# Building a Nanobody Interface on Fatty Acyl-CoA Reductase from *Zophobas morio*

Target, fatty acyl-CoA reductase from *Zophobas morio* (possibly one domain of it): MSNNSQIVNFFKNQTIFLTGGTGLIGKLLVEKLLRTSFDVKKIYILVRAKHGKNCQQRFDHFFNNSCFEKINQENKSKVSFISGDCRKPDLGLKSEDVDILKTETTCIIHAAANVNFR

Starting nanobody, numbered sequentially along the chain rather than by an antibody scheme: QVQLVESGGGLVQPGGSLRLSCAASGFTFSRRPMSWVRQAPGEGFEWVSSINTNGVTLDGDSAKGRFTTSRDDAKNTLYLQMSNLQPEDTGVYYCATVLFFIGYPPKDSWGQGTQVTVSS

Folding the sequences together gives this model.
């Protein structure tokens, strides 16, 4: 009870940048954020670039896991993807994506097992 | 250049209290959620607590009921008020600009640490 209330209050109106979000633990974190912190503004997930996939295909692939069965489509739409690689010093980000992170994000969550120590 | 400098650690007896400070510079402190983490001798890092930009806190199991995290955005300073300290709280305490991590935090996201030793 109190932990869920604290999580909701903590993430209210926050824009989150998440590394490691495509792994199992990362997906569980996203599910918890979307289920318990429905006032979260946006979640940007770092993903490796994939050729031939459009935005809907990346969205469907990410959410193709039973852990998201209780999350409605409106809350899933709070998730967006940023192409990059957490093994690289600068995460391999495009300049426009760097601008998004600088201006929109307030919370940075690293859930990747191997984070670059620069 | 992000710089985080922790202070206020020391030797206390069990049941004692300490107030840690973290002086921050090189970034817009008021726009960043902040965290306290600790490392006991020979162990990995343990998340202690986090505080968002509106002052709302999220506490780890070790902090509940005993530690209070606060921030003073005018002074660019993060605080950890610790009470009822026990020997298992002994370790190096770091402030960090990230909320959660698995493994080791990125080096540029945390300070040098301040030693807290709880011993009878």

Every structure and every effect on binding described here is a computational call, resting on how a structure prediction model scored the interface; none was measured.

## CDR3 along the target's strand

Step 1 paired Val98Thr with Leu99Ser, neighbors in CDR3, the nanobody's third binding loop. The starting design had not been placed reliably on the target, so the old side chains had no contacts to describe. The pair was predicted to be helpful and became the current lead. In the new model, the side chains of Thr98 and Ser99 both hydrogen-bonded to the backbone of the target's Ile108, in a strand, and Ser99 added a backbone-to-backbone hydrogen bond there. Thr98 also rested against the target's Ile108 and His110. Small hydroxyl side chains probably suited this exposed strand backbone better than two greasy ones.

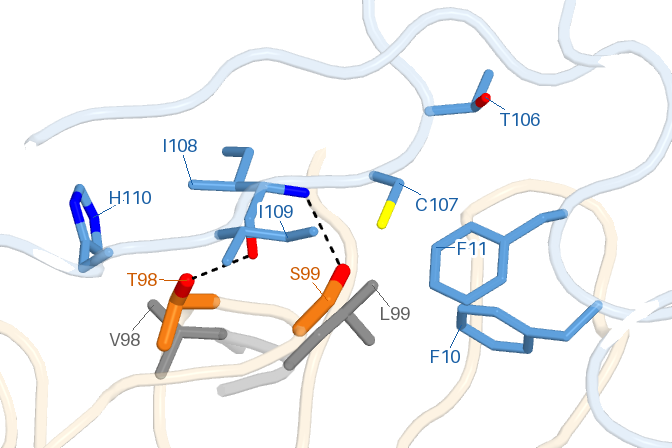
Close-up of Val98Thr and Leu99Ser near the target's Ile108 and His110, with old side chains in gray, new ones in orange and target residues in blue. Each close-up shows one of several predicted models, with close polar atoms joined by dashes; the text counts only contacts that most of the models share.

Step 2 tried Pro106Leu alone, near the end of CDR3. In the current lead, Pro106 leaned on the target's His110 and Val115. The mutant was expected to be a weaker binder, and the lead stood. Leu106 had no reliable placement, so there were no new contacts to compare. Leucine is also nonpolar, so lost greasiness is not the explanation; its different shape may be.

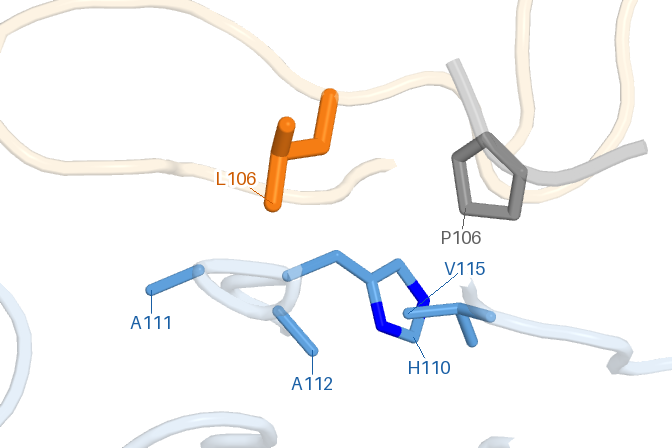
Pro106Leu laid onto the earlier design's pose, near the target's His110 and Val115.

Step 3 combined Leu58Tyr, in CDR2, with Ile102Phe, in CDR3. Leu58 had packed against Gln6, Ile7 and Phe10 on a target helix. Ile102 had packed against the target's Ile25 and Ala111 and shared a backbone hydrogen bond with His110. Together the mutations were predicted to be severely harmful, and neither was kept. The model no longer settled on a reliable interface. Both new side chains are bulky aromatics, perhaps too large for the spaces they inherited, but the pairing hides which did more damage.

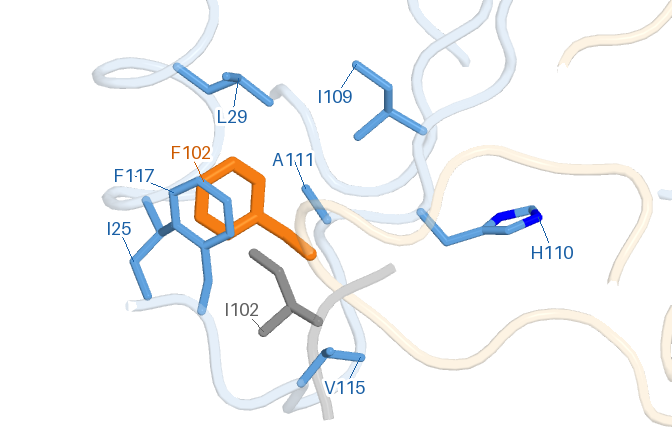
Close-up of Ile102Phe near the target's Ile25, His110 and Ala111.

## The CDR2 edge and the CDR3 core

Step 4 joined Asp59Thr, at the edge of CDR2, to Thr98Met, in CDR3. Asp59 only brushed the target's Gln6, while Thr98 held the Ile108 backbone through its side chain and touched Ile108 and His110. This version was expected to be a stronger binder, so both mutations were carried forward. Thr59 still made only light contact with Gln6. Met98 gave up the hydrogen bond but kept its packing on Ile108 and His110, while Ser99 lost its packing on Ile108. Methionine's longer, nonpolar side chain may suit Ile108 better, though Asp59Thr could have contributed.

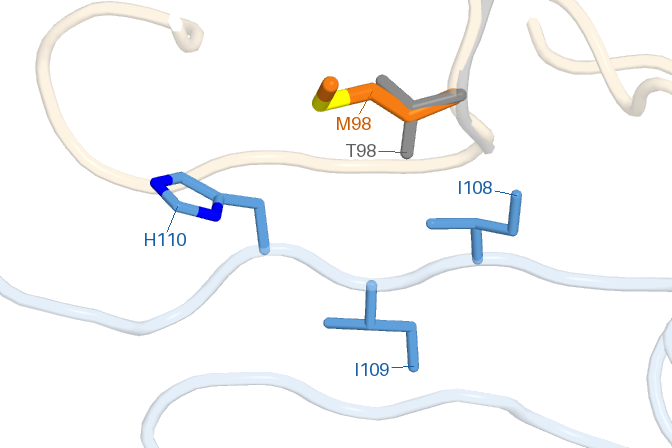
Close-up of Thr98Met near the target's Ile108 and His110.

Step 5 changed Met98Val and Ser99Thr. Met98 packed on the target's Ile108 and His110; Ser99 bonded to Ile108 through both its side chain and its backbone. The pair was predicted to be harmful and was dropped. Val98 touched the same two residues, and Thr99 kept both hydrogen bonds while adding contact with the target's Phe10. Elsewhere, Val56 gained contact with Asn9, but Asn52 lost its hydrogen bond to Gln14 and Phe100 its packing on Phe10. The shorter valine may have filled the space less well, but the pair leaves this unsettled.

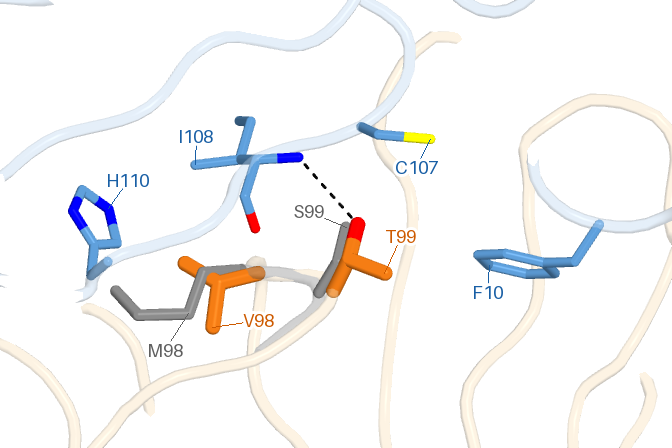
Close-up of Met98Val and Ser99Thr near the target's Phe10, Ile108 and His110.

Step 6 brought in Met98Thr and Phe100Tyr. Beyond Met98's contacts with Ile108 and His110, the lead had Phe100 set among the target's Phe10, Phe11 and Ile109, with backbone hydrogen bonds to Ile108 and His110. The double mutant was expected to be a much weaker binder, so the lead was unchanged. The pose shifted: Thr98 touched only Ile108, and Tyr100 held no steady contact. Arg32 also lost its packing on Ile108, and Asn52 its hydrogen bond to Gln14. Tyrosine's added hydroxyl was probably unwelcome among such nonpolar neighbors.

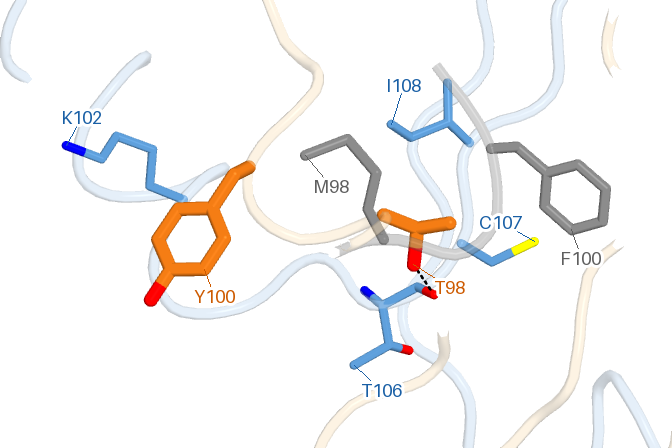
Phe100Tyr and Met98Thr, with the old binder laid onto the new pose, near the target's Thr106, Cys107 and Ile108.

Step 7 tested Thr59His with Ile102Lys. Thr59 barely reached the target's Gln6, whereas Ile102 packed on Ala111 and formed a backbone hydrogen bond with His110. The prediction was strongly harmful, and the pair was discarded. His59 had no steady contact, Lys102 merely grazed His110, and the binder shifted. Asn52, Val56 and Ser99 picked up contacts with the target's Asn9 or Cys107, but Arg32 and Pro33 lost theirs with Ile108, and Pro33 also let go of Cys107. A charged lysine is a poor match for a spot where isoleucine had rested on alanine.

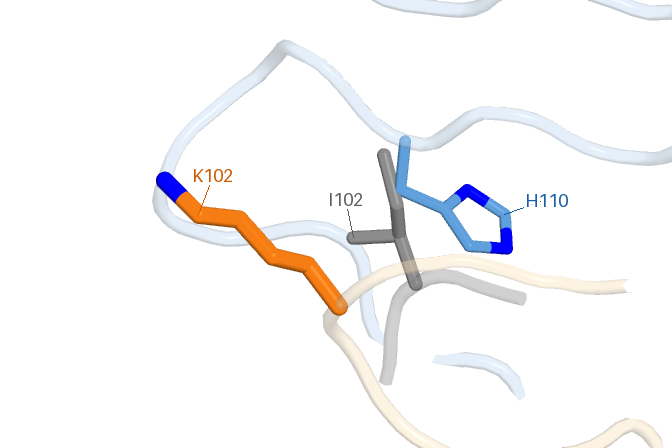
Ile102Lys, with the old binder laid onto the new pose, near the target's His110.

## CDR2 over the target's helix

Step 8 introduced Ser50Arg and Leu58Asn, both in CDR2. Ser50 sat against the target's Phe10, and Leu58 covered Gln6, Ile7 and Phe10. The result was expected to be a far weaker binder, and the lead held. The binder adopted a different pose, in which Arg50's side chain hydrogen-bonded to the backbone of the target's Phe10 and Lys12 and packed on Gln14, while Asn58 moved onto Asn9. New polar contacts evidently did not make up for the change; replacing greasy Leu58 with a polar residue may be part of the reason.

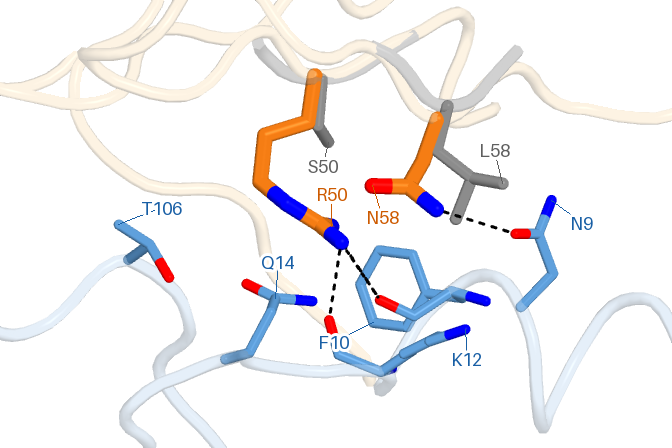
Ser50Arg and Leu58Asn, with the old binder laid onto the new pose, near the target's Asn9, Phe10, Lys12 and Gln14.

Step 9 made Asn52Phe and Leu58Gly. Asn52's side chain hydrogen-bonded to the target's Phe10 backbone and to Gln14, and also packed on Phe10; Leu58 covered the same helix as before. The combination was predicted to be severely harmful and went no further. No reliable pose remained. Phenylalanine's side chain cannot form Asn52's hydrogen bonds, and glycine has no side chain with which to replace leucine's packing, so either loss could have mattered.

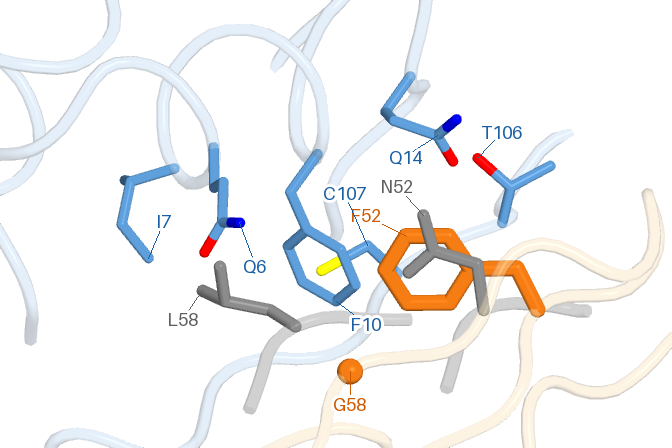
Close-up of Asn52Phe and Leu58Gly near the target's Gln6, Ile7, Phe10 and Gln14.

Step 10 placed Ser50Arg beside Ile51His. Ser50 packed on the target's Phe10, which Ile51 scarcely met. This pair, too, was expected to bind much more weakly, leaving the lead as it was. The model offered no dependable contacts for either new residue. Arginine's size and charge may be hard to fit where a small serine had been, although Ile51His clouds the comparison.

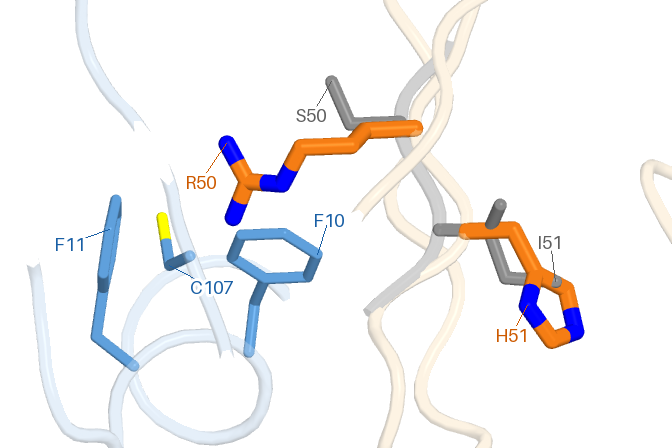
Ser50Arg and Ile51His laid onto the earlier design's pose, near the target's Phe10.

## CDR1 and the middle of CDR3

Step 11 altered Arg32Met, in CDR1, and Ser99Thr, in CDR3. Arg32 packed on the target's Ile108, and Ser99 made its two kinds of hydrogen bond there. The pair was predicted to be harmless, with binding about level, so the lead was retained. Met32 made only light contact with Ile108. Thr99 kept both hydrogen bonds and added packing on the target's Phe10 and Cys107, while Asn52 lost its hydrogen bond to the Phe10 backbone and Phe100 its packing on Phe10. Threonine's retained hydroxyl may explain why Ile108 stayed engaged.

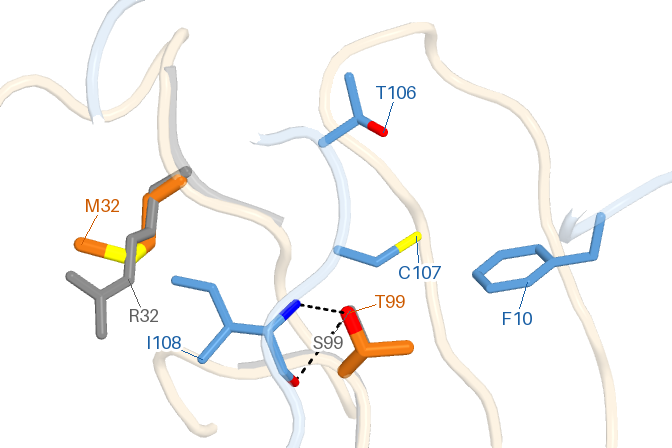
Close-up of Ser99Thr and Arg32Met near the target's Phe10, Cys107 and Ile108.

Step 12 put Thr53Met, in CDR2, together with Ser99Val. Thr53 lightly touched the target's Thr105 and Thr106, and Ser99 was bonded to Ile108 as before. The design was expected to be a weaker binder and was set aside. In a different pose, Met53 grazed Asn13 and Gln14. Val99 packed on the target's Phe10 and Cys107 and made backbone hydrogen bonds with Thr106 and Ile108. Valine has no hydroxyl, so the side-chain bond to Ile108 was gone, a plausible part of the cost.

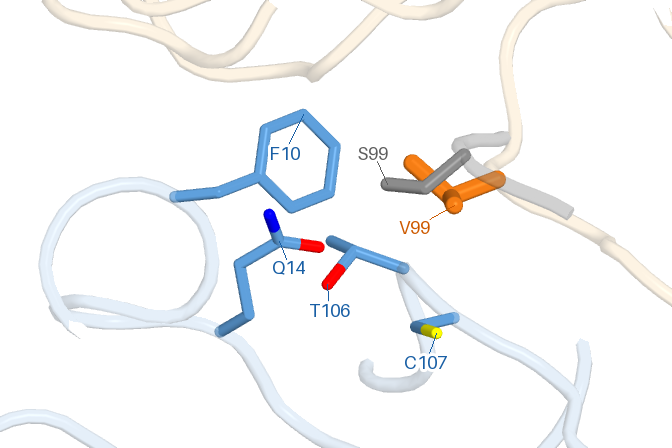
Ser99Val, with the old binder laid onto the new pose, near the target's Phe10, Thr106 and Cys107.

Step 13 returned to two earlier positions with Thr59Ser and Ile102Trp. Thr59 had its faint contact with the target's Gln6; Ile102 had its packing on Ala111 and backbone bond with His110. The pair was predicted to be harmful, so neither mutation advanced. Ser59 lost steady contact. Trp102 spread over the target's Leu29, Ile109 and His110, but the backbone bond to His110 disappeared, as did Asn52's hydrogen bond to Gln14. Tryptophan's bulk may have prevented the closer fit isoleucine had.

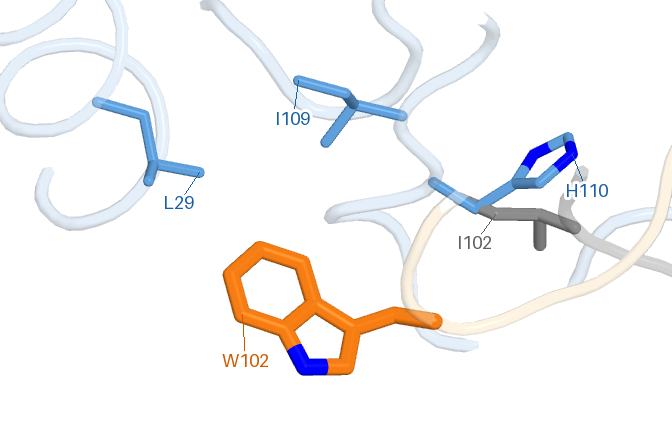
Ile102Trp, with the old binder laid onto the new pose, near the target's Leu29, Ile109 and His110.

Step 14 was a single mutation, Arg31Val, in CDR1. Arg31 made only slight contact with the target's Lys102, Thr103 and Thr105. The change was predicted to be harmless but offered no gain, so Arg31 stayed. Val31 lightly touched Lys102 and Thr105, and Asn52 gained packing on Thr106. With so little contact at stake, a small effect is unsurprising.

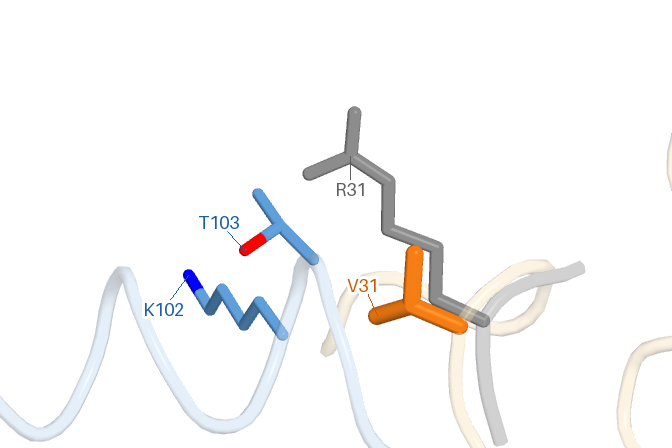
Close-up of Arg31Val near the target's Lys102 and Thr103.

Step 15 set Thr59Asp alongside Ser99Leu. Thr59 barely met the target's Gln6, and Ser99 supplied side-chain and backbone hydrogen bonds to Ile108. The pair was expected to be a far weaker binder, and the lead remained. No reliable pose emerged. Leucine lacks serine's hydroxyl and is much larger, a likely problem, but the restored aspartate may also have hurt.

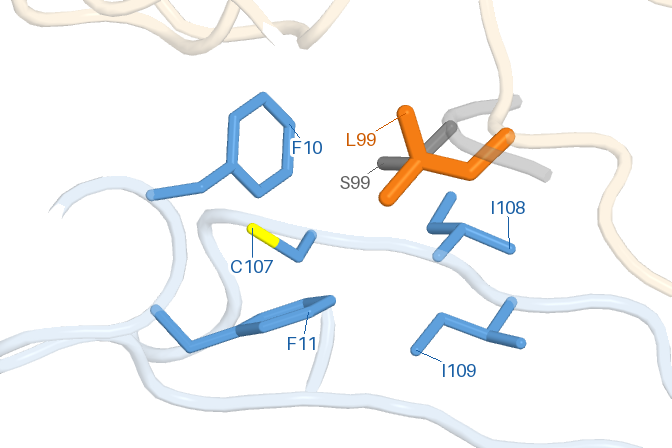
Close-up of Ser99Leu near the target's Phe10, Cys107 and Ile108.

## Close-fitting spots in CDR2 and CDR1

Step 16 examined Ser50Lys by itself. Ser50 packed on the target's Phe10. The mutation was predicted to be severely harmful and was rejected. Its contacts could not be modelled reliably, but here the effect belongs to one substitution: a long, charged side chain probably cannot take serine's place against Phe10.

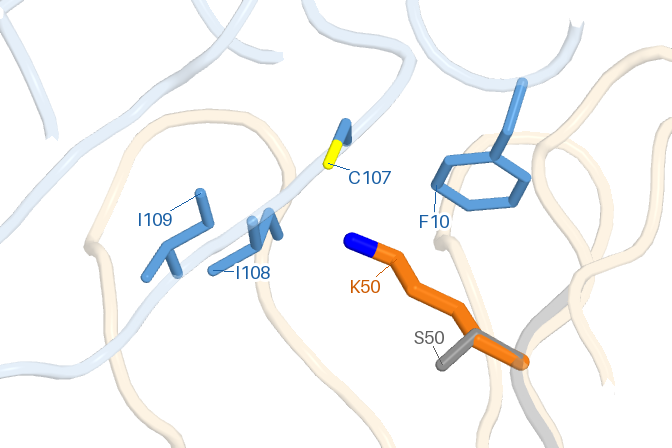
Ser50Lys laid onto the earlier design's pose, near the target's Phe10.

Step 17 replaced one CDR1 residue, Pro33Gly. Pro33 packed on the target's Thr106, Cys107 and Ile108. The mutant was expected to be a stronger binder and became the current lead. Gly33 formed a backbone hydrogen bond with Thr106, and Arg32's side chain gained hydrogen bonds to the backbone of the target's Leu101 and Thr105. Val56 gained packing on Asn9, while Asn52 lost its bond to Gln14 and Ser99 its side-chain bond to Ile108. Glycine's small size may have let CDR1 settle closer to the target.

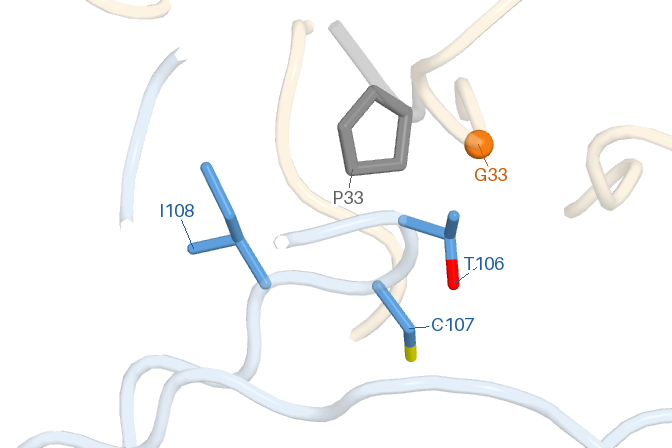
Close-up of Pro33Gly near the target's Thr106, Cys107 and Ile108.

Step 18 coupled Val56Trp, in CDR2, with Pro106His, in CDR3. Val56 packed on the target's Asn9 and Phe10, and Pro106 on His110. The prediction was strongly harmful, so both were refused. Trp56 kept contact with the same residues, but His106 moved to Phe117. Met98 traded its packing on Ile108 for a backbone bond there and contacts with Phe10 and Cys107, while Arg32 lost its packing on Ile108 and its bond to Leu101. These mixed changes do not fully explain so large a drop.

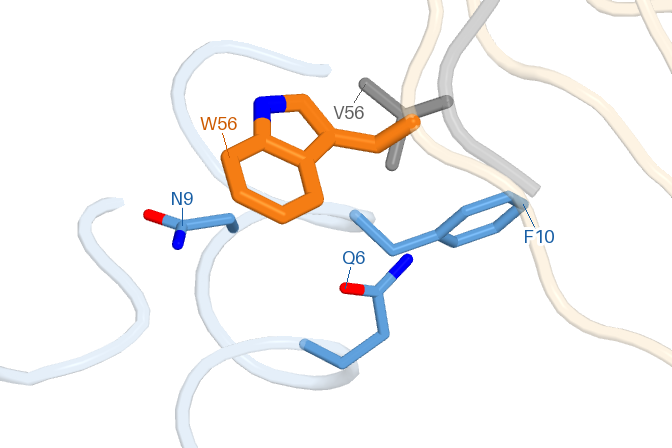
Close-up of Val56Trp near the target's Asn9 and Phe10.

## The finished interface

The best design was the lead from step 17, carrying Pro33Gly, Asp59Thr, Val98Met and Leu99Ser relative to the start. It was predicted to be a far stronger binder than the starting nanobody, with a confidently modelled interface.

Final nanobody: QVQLVESGGGLVQPGGSLRLSCAASGFTFSRRGMSWVRQAPGEGFEWVSSINTNGVTLTGDSAKGRFTTSRDDAKNTLYLQMSNLQPEDTGVYYCATMSFFIGYPPKDSWGQGTQVTVSS

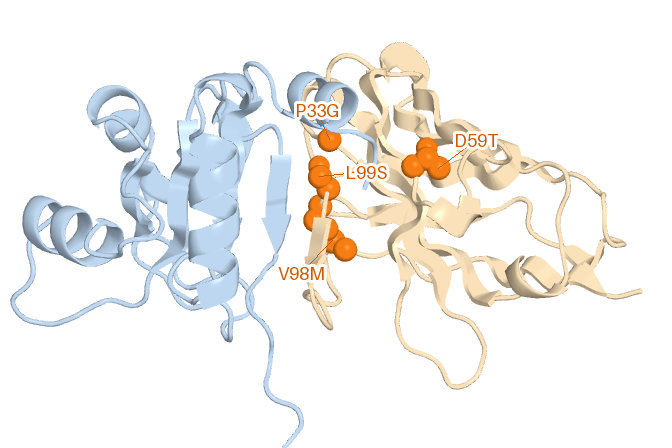
The whole final complex, with the target in pale blue, the binder in pale orange and the side chains that differ from the start as orange spheres.

## What this target wants from a binder

The predictions favor a CDR3 that runs along the target's Ile108–His110 strand. Position 98 did best with methionine, and position 99 with a small hydroxyl residue: serine was kept, threonine was tolerated in one pair, and valine and leucine fell in losing pairs. Phe100 and Ile102 appear to want to stay nonpolar, yet aromatic replacements for Ile102 also lost, so fit matters as well as greasiness. Most of this evidence comes from paired mutations. Pro106 is better supported, since leucine alone was harmful there.

In CDR2, the predictions favor a small residue at position 50 against the target's Phe10; lysine alone was severely harmful, and arginine failed in two pairs. Leucine at 58 covers the target's Gln6, Ile7 and Phe10, and every replacement came in a losing pair. Asn52 contributes hydrogen bonds near Phe10, though its one replacement was also paired.

In CDR1, glycine at 33 was the clearest single gain. Arg31 and Arg32 looked replaceable earlier, Arg32 only within a pair, but both hydrogen-bond to the target's backbone in the final model, so that tolerance may no longer hold. The main things to avoid are long charged side chains beside Phe10, a charge at position 102, and bulk where a small or closely fitted residue already sits.